# Side chains along an open strand edge of Hcp

A methionine near the end of the target chain offers a binder two things at once: a hydrophobic side chain to lean on and a backbone to pair with. It belongs to Hcp, the tube protein of the type VI secretion system, here from Acidobacteriota. The binder is an 81-residue miniprotein. All structures and binding effects described here come from computation, not laboratory measurement.

Target sequence: MAKPSVTTVTIDGNKFNAFAVNVALSTVSEVAGMPMMGSLSCNIQVSVDMHDNTNMPFSTLKTLFDLANVVTREKIKDIKVEFWQDDSQQDALCTYAFKGWISHWNTGSGDGANHTLTMSLQPTLDTKNYVDLRMSN

Starting binder: SNFNFNVSVSFEDLSPADQEVAREVIREAERMPSVSFRSLVELMERYQEEHPDYVLSPESRAEILQVVIHYFFDRKLRRNQ

A model of the two together, with the target as the first chain:
Amino acid sequence: MAKPSVTTVTIDGNKFNAFAVNVALSTVSEVAGMPMMGSLSCNIQVSVDMHDNTNMPFSTLKTLFDLANVVTREKIKDIKVEFWQDDSQQDALCTYAFKGWISHWNTGSGDGANHTLTMSLQPTLDTKNYVDLRMSN
Amino acid sequence: SNFNFNVSVSFEDLSPADQEVAREVIREAERMPSVSFRSLVELMERYQEEHPDYVLSPESRAEILQVVIHYFFDRKLRRNQ
Repeated sequence: MAKPSVTTVTIDGNKFNAFAVNVALSTVSEVAGMPMMGSLSCNIQVSVDMHDNTNMPFSTLKTLFDLANVVTREKIKDIKVEFWQDDSQQDALCTYAFKGWISHWNTGSGDGANHTLTMSLQPTLDTKNYVDLRMSN
Repeated sequence: SNFNFNVSVSFEDLSPADQEVAREVIREAERMPSVSFRSLVELMERYQEEHPDYVLSPESRAEILQVVIHYFFDRKLRRNQ
């Protein structure tokens, strides 16, 4: 399966390119496993090289780190993830659009991943308790 | 860039009745310029209204939704290769 050559993430107008995106859907369950629509979880993890100023400008990194520390409802921002076929970025292959927040901020310090930032992005629920995420092209 | 999409339920895990709902929802959603979790659930609810013998349980809704969303993410990315 070929992969998009460029993935662009925009959080509250702060734009960067991720080298990896991982989407996970799961039923939020106790032992009984009683899912409702509001029980279906969606989590989007994006990974970026912290030292790649072209794909993650330092000012953007700093702004997003400050945003990740917001603990009020003001943490919820407009988020867009765009998958492009190439660097020209003329037409997106797919776009995820949602309101959400940075729910996890993790930096790698090992040999093979010592420059990697991984952020978890958590979509909000809409007024009917569905995960509020739109997919388009 | 590297992309992964993980779900806990595949199409083959669905009951035959839920598979038919998934197929019909996919067919309808392919005509839409965009889809959301809500719009896909609304298609499932329409199927239930049109098929009195079918009951859309909360569990079936969550499982069908996972299958349908995974289909669209996987198909869209593969189709543009």

That methionine is Met135. At the start, the binder's N-terminal strand pairs with the target's backbone from Phe19 to Leu25, the loop before helix 2 runs along Met135, and helices 2 and 3 cover the neighbouring hydrophobic surface. Swaps are always in the binder, and target residues are marked as Hcp's or the target's.

## 1. Gln66 and Asp74

Gln66 goes to Trp and Asp74 to Val, both in helix 3, and the predicted result is impaired binding. Gln66 lies against Hcp Leu25 and Leu40, whereas the indole keeps only Leu25 and may be too bulky to settle between them. Asp74 hardly meets the target. The starting design stays.

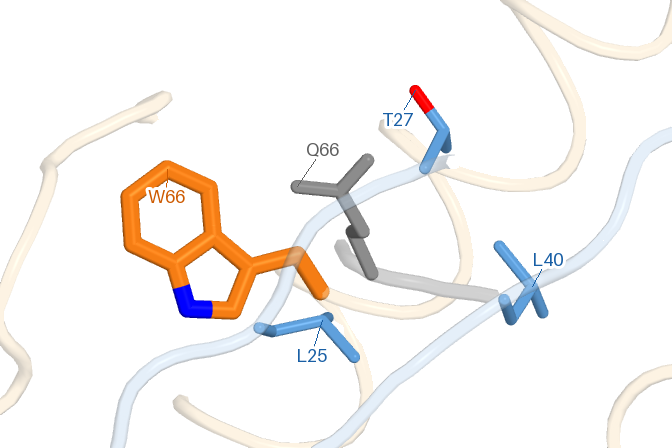
Gln66 to Trp beside Hcp Leu25, Thr27 and Leu40, with the old side chain gray, the new one orange and target residues blue. These views use one predicted model apiece and draw its polar contacts as dashes; the text goes by what most predictions agree on, which may be fewer bonds.

## 2. Val41 and Lys76

With Val41 to Met and Lys76 to Gln, modelled binding deteriorates sharply. Met41 keeps the valine's contact with Hcp Tyr130. In helix 3, Lys76 hydrogen-bonds to the target's last residue, Asn137, which glutamine only grazes. That loss may contribute, though neither swap is tested alone. Both are dropped.

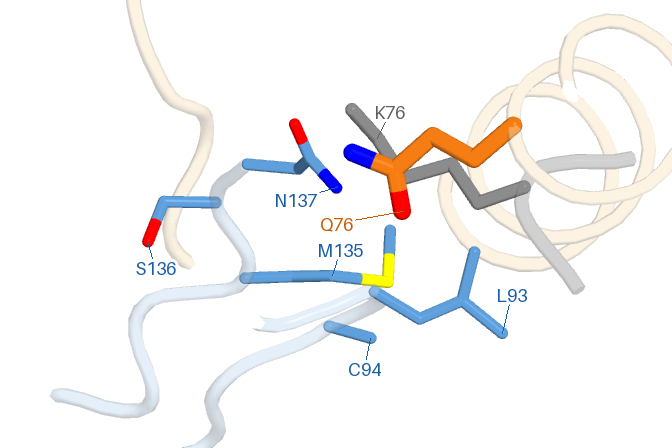
Lys76 to Gln near Hcp Met135, Ser136 and Asn137.

## 3. Ser1 and Ala62

Given Ser1 to Met and Ala62 to Tyr, the target is expected to find an essentially unchanged partner. Methionine gives up the serine's hydrogen bonds to Hcp Pro4, Ser5 and Thr7. Tyrosine reaches from helix 3 across the target's Met37 to Leu40, bonding to the Gly38 backbone. Gain and loss may cancel, and neither swap is kept.

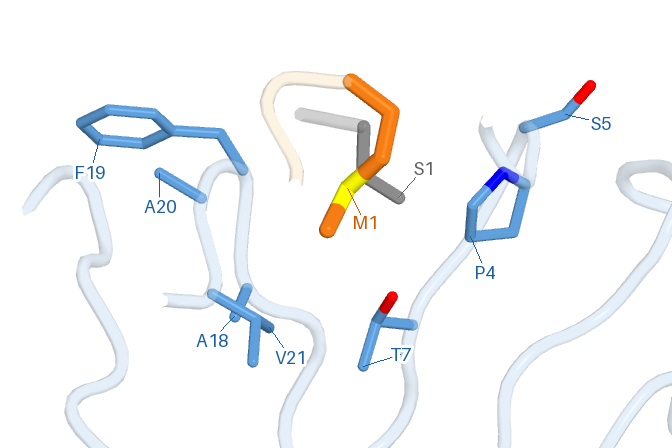
Ser1 to Met near Hcp Pro4, Ser5, Thr7 and Phe19.

## 4. Asn6, Val41 and Phe73

Combining Asn6 to Ser, Val41 to Glu and Phe73 to Tyr leaves predicted affinity about where it is. Ser6 preserves the pairing with Hcp Val23 and Leu25, which needs only backbone atoms. Glu41 leaves Hcp Tyr130, and Tyr73 keeps Hcp Met135 but loses Tyr96. The binder shifts, trading bonds at its N-terminus for pairing at Ser8. The starting design stands.

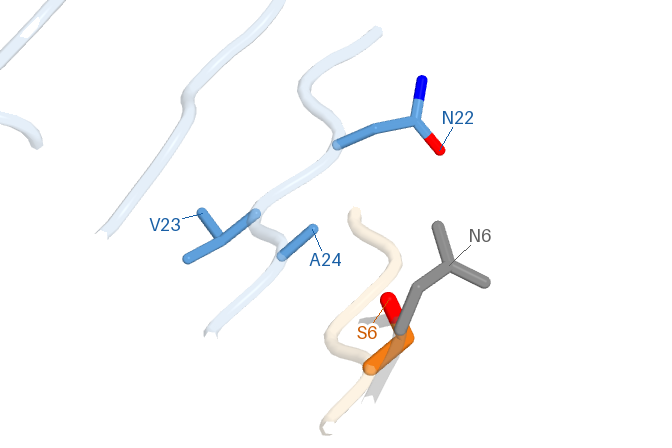
Asn6 to Ser opposite Hcp Asn22, Val23 and Ala24.

## 5. Glu59, Phe73 and Leu77

Against the best design so far, the variant with Glu59 to Arg, Phe73 to His and Leu77 to Met is predicted to bind tighter. His73 stays against Hcp Tyr96 and adds a hydrogen bond that phenylalanine cannot make, a plausible source of the gain. Met77 keeps Hcp Phe83 but leaves Pro4, and Arg59 has no lasting contact. The binder's Phe37 also gains a backbone bond to Hcp Leu133. All three swaps are carried forward.

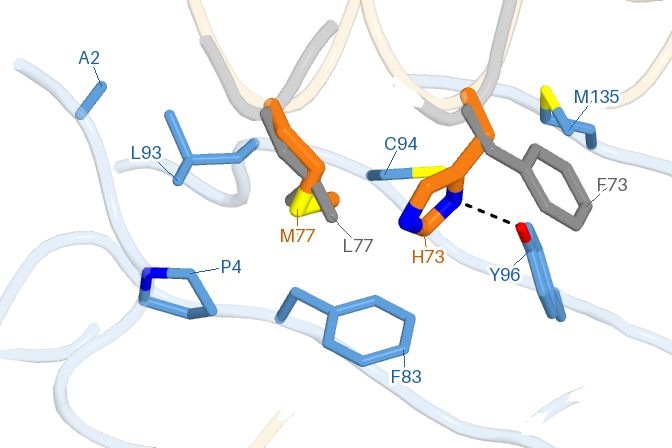
Leu77 to Met and Phe73 to His near Hcp Phe83, Tyr96 and Met135.

## 6. Phe37, Arg38 and Arg79

With Phe37 to Pro, Arg38 to Phe and Arg79 to Lys together, the variant is expected to bind far worse. Phe37, at the start of helix 2, sits among Hcp Leu25, Leu40 and Val131. Proline lacks both that reach and a backbone NH, and the bond to Hcp Leu133 disappears. Phe38 forfeits the salt bridge to Hcp Asp126, Lys79 leaves Hcp Leu93, and the binder moves. None is retained.

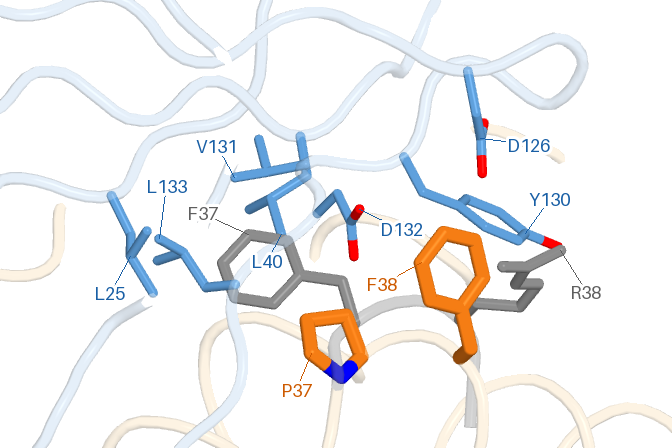
Phe37 to Pro and Arg38 to Phe among Hcp Leu25, Leu40, Asp126, Val131 and Leu133.

## 7. Arg59 and Lys76

Arg59 becomes Ile and Lys76 becomes Phe, with no net effect on computed binding. Phe76 loses the hydrogen bond to Hcp Asn137 but lies along the target's Cys94, Met135, Ser136 and Asn137, so broad contact may substitute for the bond. Ile59 only brushes Hcp Gly38. The best design so far is unchanged.

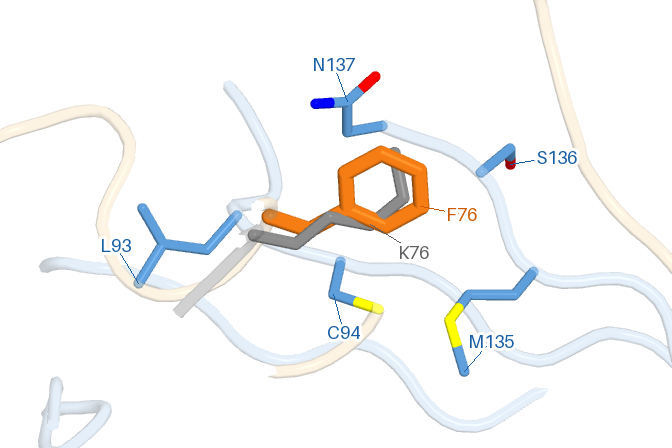
Lys76 to Phe alongside Hcp Cys94, Met135, Ser136 and Asn137.

## 8. Phe5, Arg61 and Lys76

After Phe5 to Trp, Arg61 to Asn and Lys76 to Ile, predicted binding falls steeply. Trp5 touches the same residues as phenylalanine, and Asn61 picks up Hcp Met37. The shorter, branched Ile76 misses Hcp Ser136 and Asn137. Together with the glutamine and phenylalanine results, this suggests that position 76 benefits from reaching the target's tail, though Trp5 could also crowd the strand. The set is discarded.

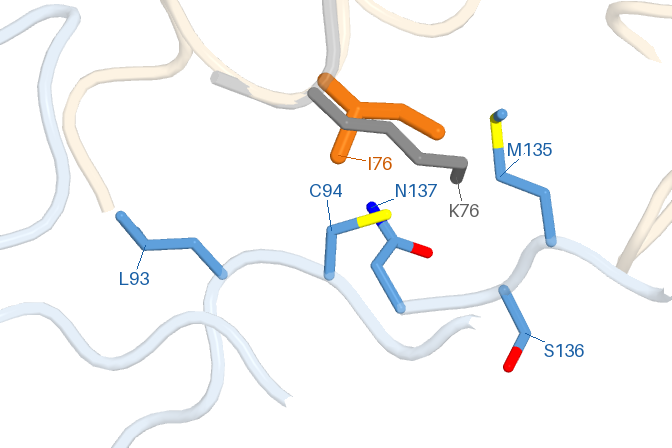
Lys76 to Ile near Hcp Cys94, Met135, Ser136 and Asn137.

## 9. Phe37 and Ile69

Build in Phe37 to Tyr and Ile69 to Val, and the target is predicted to find a much looser partner. Both residues lose Hcp Leu25: Tyr37 now touches Hcp Tyr130, and Val69 meets Hcp Leu133. The binder's Arg38 also loses its salt bridge. An added hydroxyl and a missing methyl seem enough to unsettle this hydrophobic cluster, so both stay out.

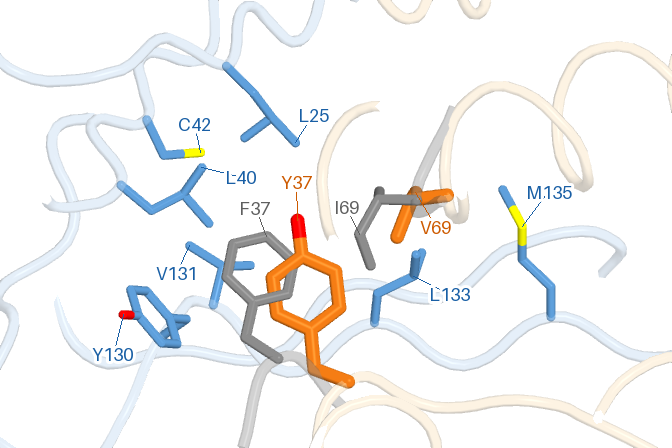
Phe37 to Tyr and Ile69 to Val around Hcp Leu25, Leu40, Tyr130 and Leu133.

## 10. Asn4 and Arg79

Asn4 to Pro with Arg79 to Met weakens predicted affinity. Proline cannot donate a backbone hydrogen bond, and the pairing of position 4 with Hcp Val21 goes, as do the contacts of the binder's Asn2 and Phe3 with that valine. Met79 leaves Hcp Leu93. A frayed strand is the likely cost, and the pair is rejected.

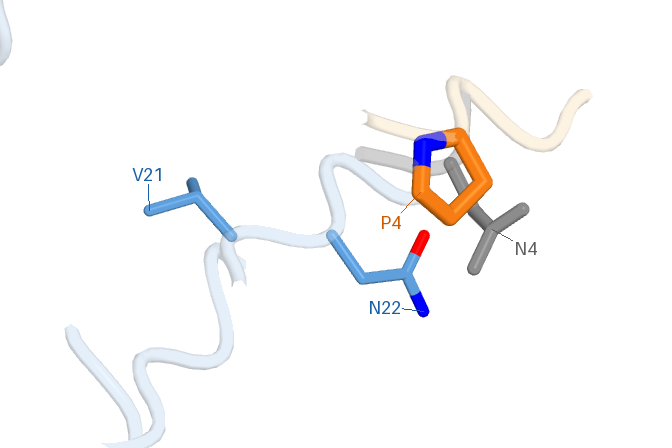
Asn4 to Pro opposite Hcp Val21 and Asn22.

## 11. Asn4 and Asn6

The variant carrying Asn4 to Thr and Asn6 to Gln is computed to bind tighter than the best design so far. Threonine, which favors strands, keeps the backbone pairing and the hydrogen bond to Hcp Asn22. The longer Gln6 adds its own bond to that asparagine and rests against Hcp Ala24. Either may help, and both are carried forward.

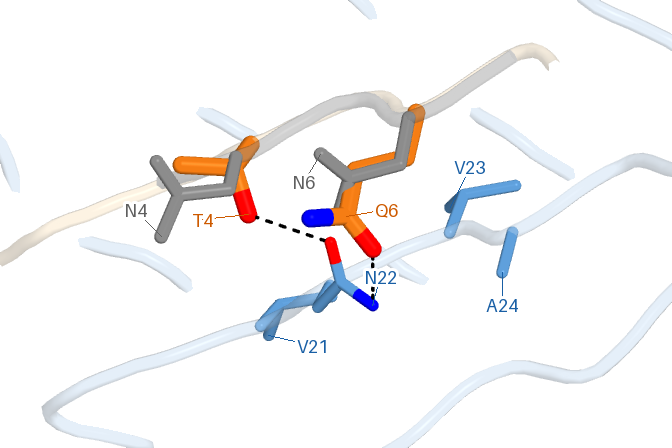
Asn6 to Gln and Asn4 to Thr across from Hcp Val21 through Ala24.

## 12. Phe5 and Ser34

With Phe5 to Leu and Ser34 to Val, the binder is predicted to bind better. Leu5 keeps Hcp Val23 and Leu25 but gives up Tyr96, while the binder's Phe3 trades Hcp Val23 for Cys94. In the loop, Val34 stays against Hcp Arg134 and Ser136 without the serine's hydrogen bond. The contacts alone do not explain the gain, though an easier fit is possible. Both swaps join the best design so far.

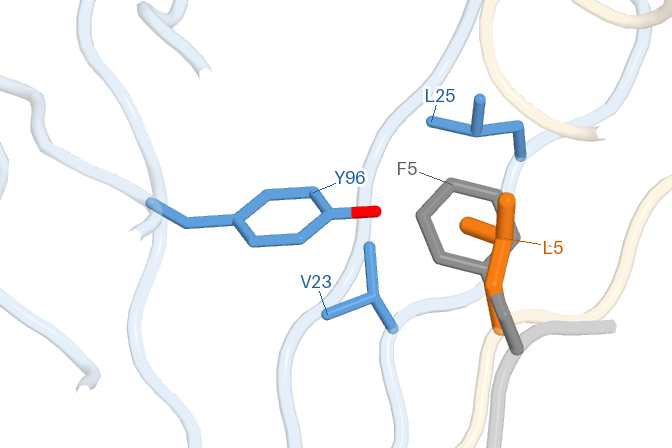
Phe5 to Leu beside Hcp Val23, Leu25 and Tyr96.

## 13. Pro33, Ala62 and Asn80

The swaps are Pro33 to Asp, Ala62 to Gly and Asn80 to Pro, and weaker binding is predicted. Position 33 remains peripheral. Gly62 lacks the methyl that meets Hcp Leu40, and Pro80 leaves Hcp Phe83 and Leu93. Glycine and proline may also destabilize helix 3. None is kept.

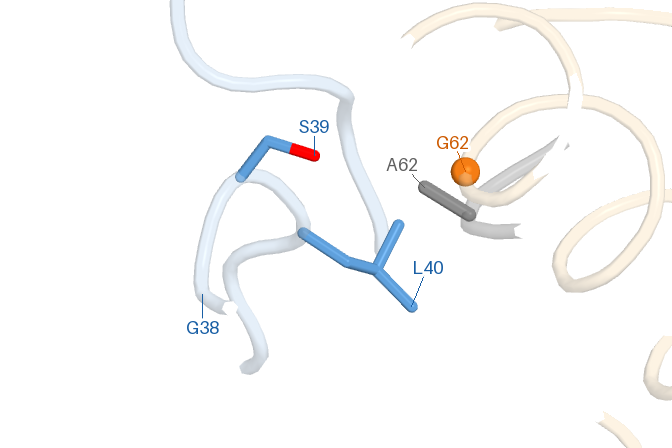
Ala62 to Gly near Hcp Gly38, Ser39 and Leu40.

## 14. Pro33, Ser36 and Phe37

After Pro33 to Arg, Ser36 to Gly and Phe37 to Glu, computed binding drops markedly. The binder changes pose, and none of the three new residues holds a stable contact. Gly36 loses Hcp Arg134, and Glu37 abandons the cluster around Hcp Leu25 and Leu40, presumably because a carboxylate is costly to bury there. All are dropped.

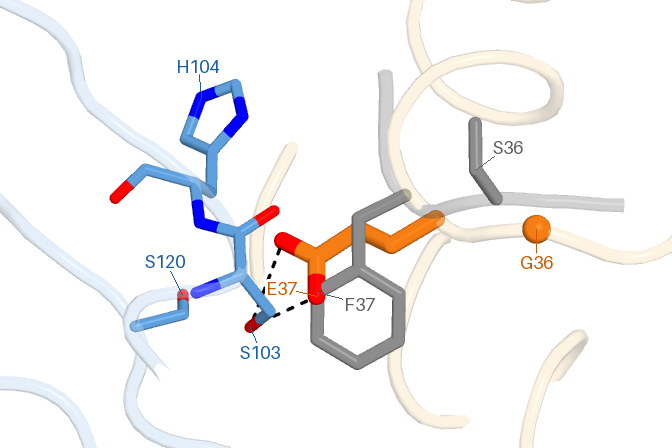
Phe37 to Glu and Ser36 to Gly near Hcp Ser103, His104 and Ser120, with the old binder laid onto the new pose.

## 15. Glu45 and Asn80

Introduce Glu45 to Ala and Asn80 to Phe, and the target is expected to find a looser partner. Position 45, in helix 2, has no lasting target contact either way. Phe80 keeps Hcp Leu93 but exchanges Phe83 for the polar Gln85, perhaps a poorer match for a ring. The binder's Phe72 also loses Hcp Met135. Neither swap goes forward.

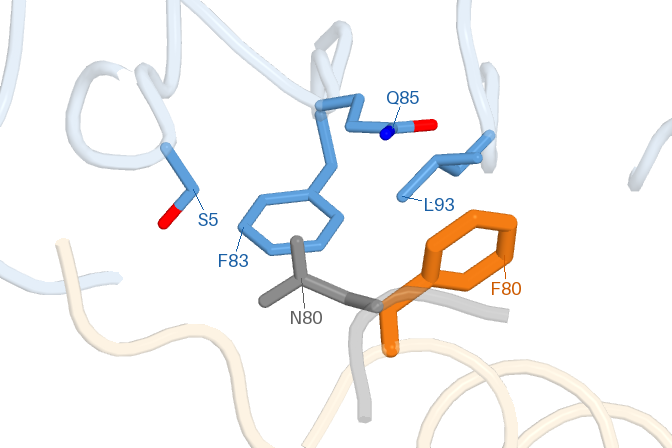
Asn80 to Phe near Hcp Phe83, Gln85 and Leu93.

## 16. Val35 and Ala62

Val35 to Ile with Ala62 to Ser leaves modelled affinity much as it is. Ile35 keeps the backbone bond to Hcp Met135 and adds a hydrophobic contact with it. Ser62 retains Hcp Leu40 and hydrogen-bonds to Thr27. The contacts do not show why these additions bring no gain, and the best design so far stands.

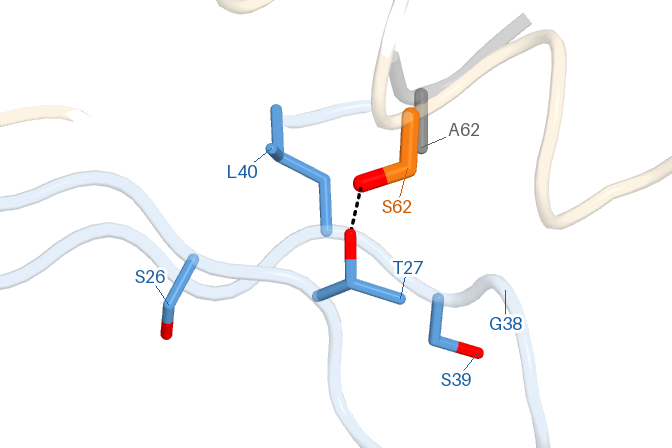
Ala62 to Ser beside Hcp Thr27 and Leu40.

## 17. Ser1 and Arg79

The variant with Ser1 to Gln and Arg79 to Gln is predicted to bind more weakly. Gln1 touches Hcp Ser5 but loses the serine's hydrogen bonds to it and to Thr7. Gln79 leaves Hcp Leu93, as lysine and methionine do. Since an earlier variant lost Ser1 without net harm, the blame is uncertain. Both original residues stay.

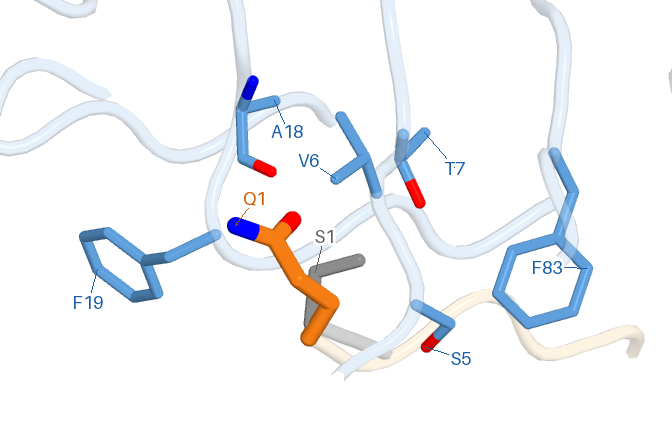
Ser1 to Gln near Hcp Ser5, Thr7 and Phe19.

## 18. Gln6, Val35 and Gln66

Relative to the best design so far, the variant with Gln6 to Trp, Val35 to Asp and Gln66 to Leu is expected to bind much worse. Trp6 remains paired and touches Hcp Ala24, but loses Asn22. Asp35 keeps its backbone bond yet puts a charge beside Hcp Met135, and the binder's Val34 loses Hcp Arg134 and Ser136. Leu66 reproduces the glutamine's contacts, making the other swaps likelier causes. None is adopted.

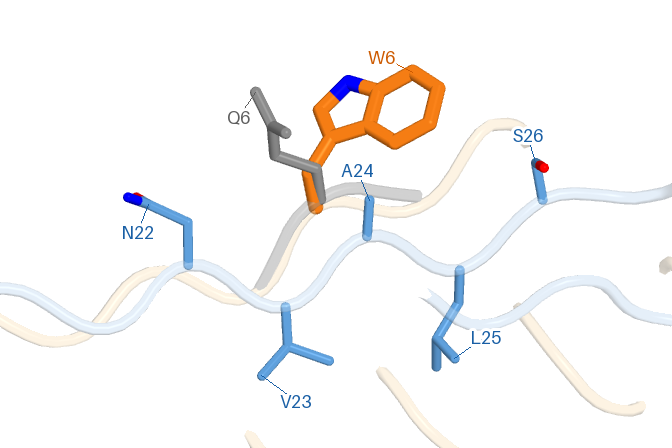
Gln6 to Trp facing Hcp Asn22 through Ser26.

## 19. Gln6 and Pro58

Gln6 changes to His and Pro58 to Val, and a large loss of binding is predicted. Histidine preserves the backbone pairing but, like tryptophan, loses Hcp Asn22. Val58 gains Hcp Gly38 and Ser39, though removing proline could alter the start of helix 3. Serine was tolerated at position 6 in an earlier background, so ring bulk may matter as well as the lost bond. Both swaps are dropped.

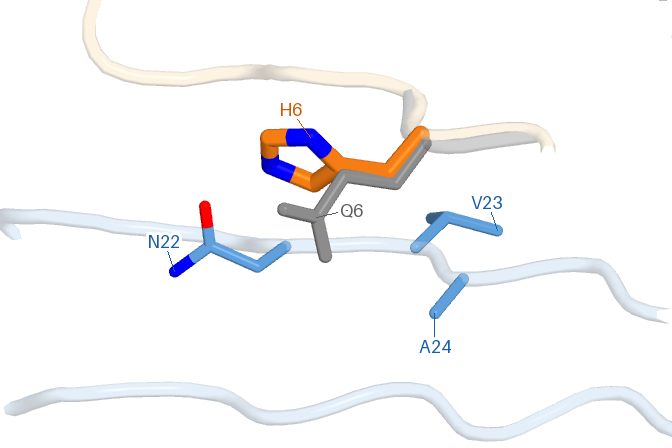
Gln6 to His opposite Hcp Asn22, Val23 and Ala24.

## What this target wants

The best design overall is variant 12, predicted to bind far better than the start and with a confidently modelled interface. It carries Asn4 to Thr, Phe5 to Leu, Asn6 to Gln, Ser34 to Val, Glu59 to Arg, Phe73 to His and Leu77 to Met.

Final binder: SNFTLQVSVSFEDLSPADQEVAREVIREAERMPVVSFRSLVELMERYQEEHPDYVLSPRSRAEILQVVIHYFHDRKMRRNQ

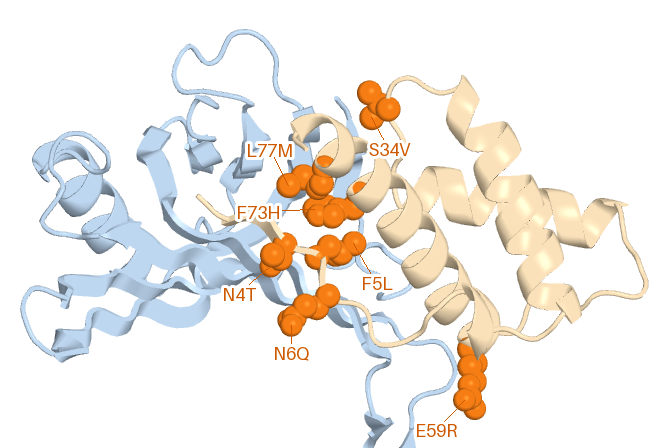
The final complex, with the target pale blue, the binder pale orange and side chains that differ from the start as orange spheres.

The predictions favor an unbroken binder strand paired with Hcp Phe19 to Leu25. One face is hydrophobic, with Phe3 and Leu5 against the target's sheet. The other is polar, with Thr4 and Gln6 bonding to Hcp Asn22.

They also favor a hydrophobic cluster, the binder's Phe37 and Ile69, over Hcp Leu25, with Val35 pairing to Hcp Met135. Along helix 3, the preferred residues are histidine at 73 for Hcp Tyr96, a long or broad side chain at 76 for the target's tail, and Met77, Arg79 and Asn80 over Hcp Phe83 and Leu93. Position 62 accepts alanine, serine or tyrosine.

Because the swaps come in groups, each preference is an inference. The predictions argue against proline in the paired strand, rings at position 6, adding glycine or proline to helix 3, and negative charge at 35 or 37. Above all they favor keeping Phe37, since every variant that replaces it is predicted to bind far worse.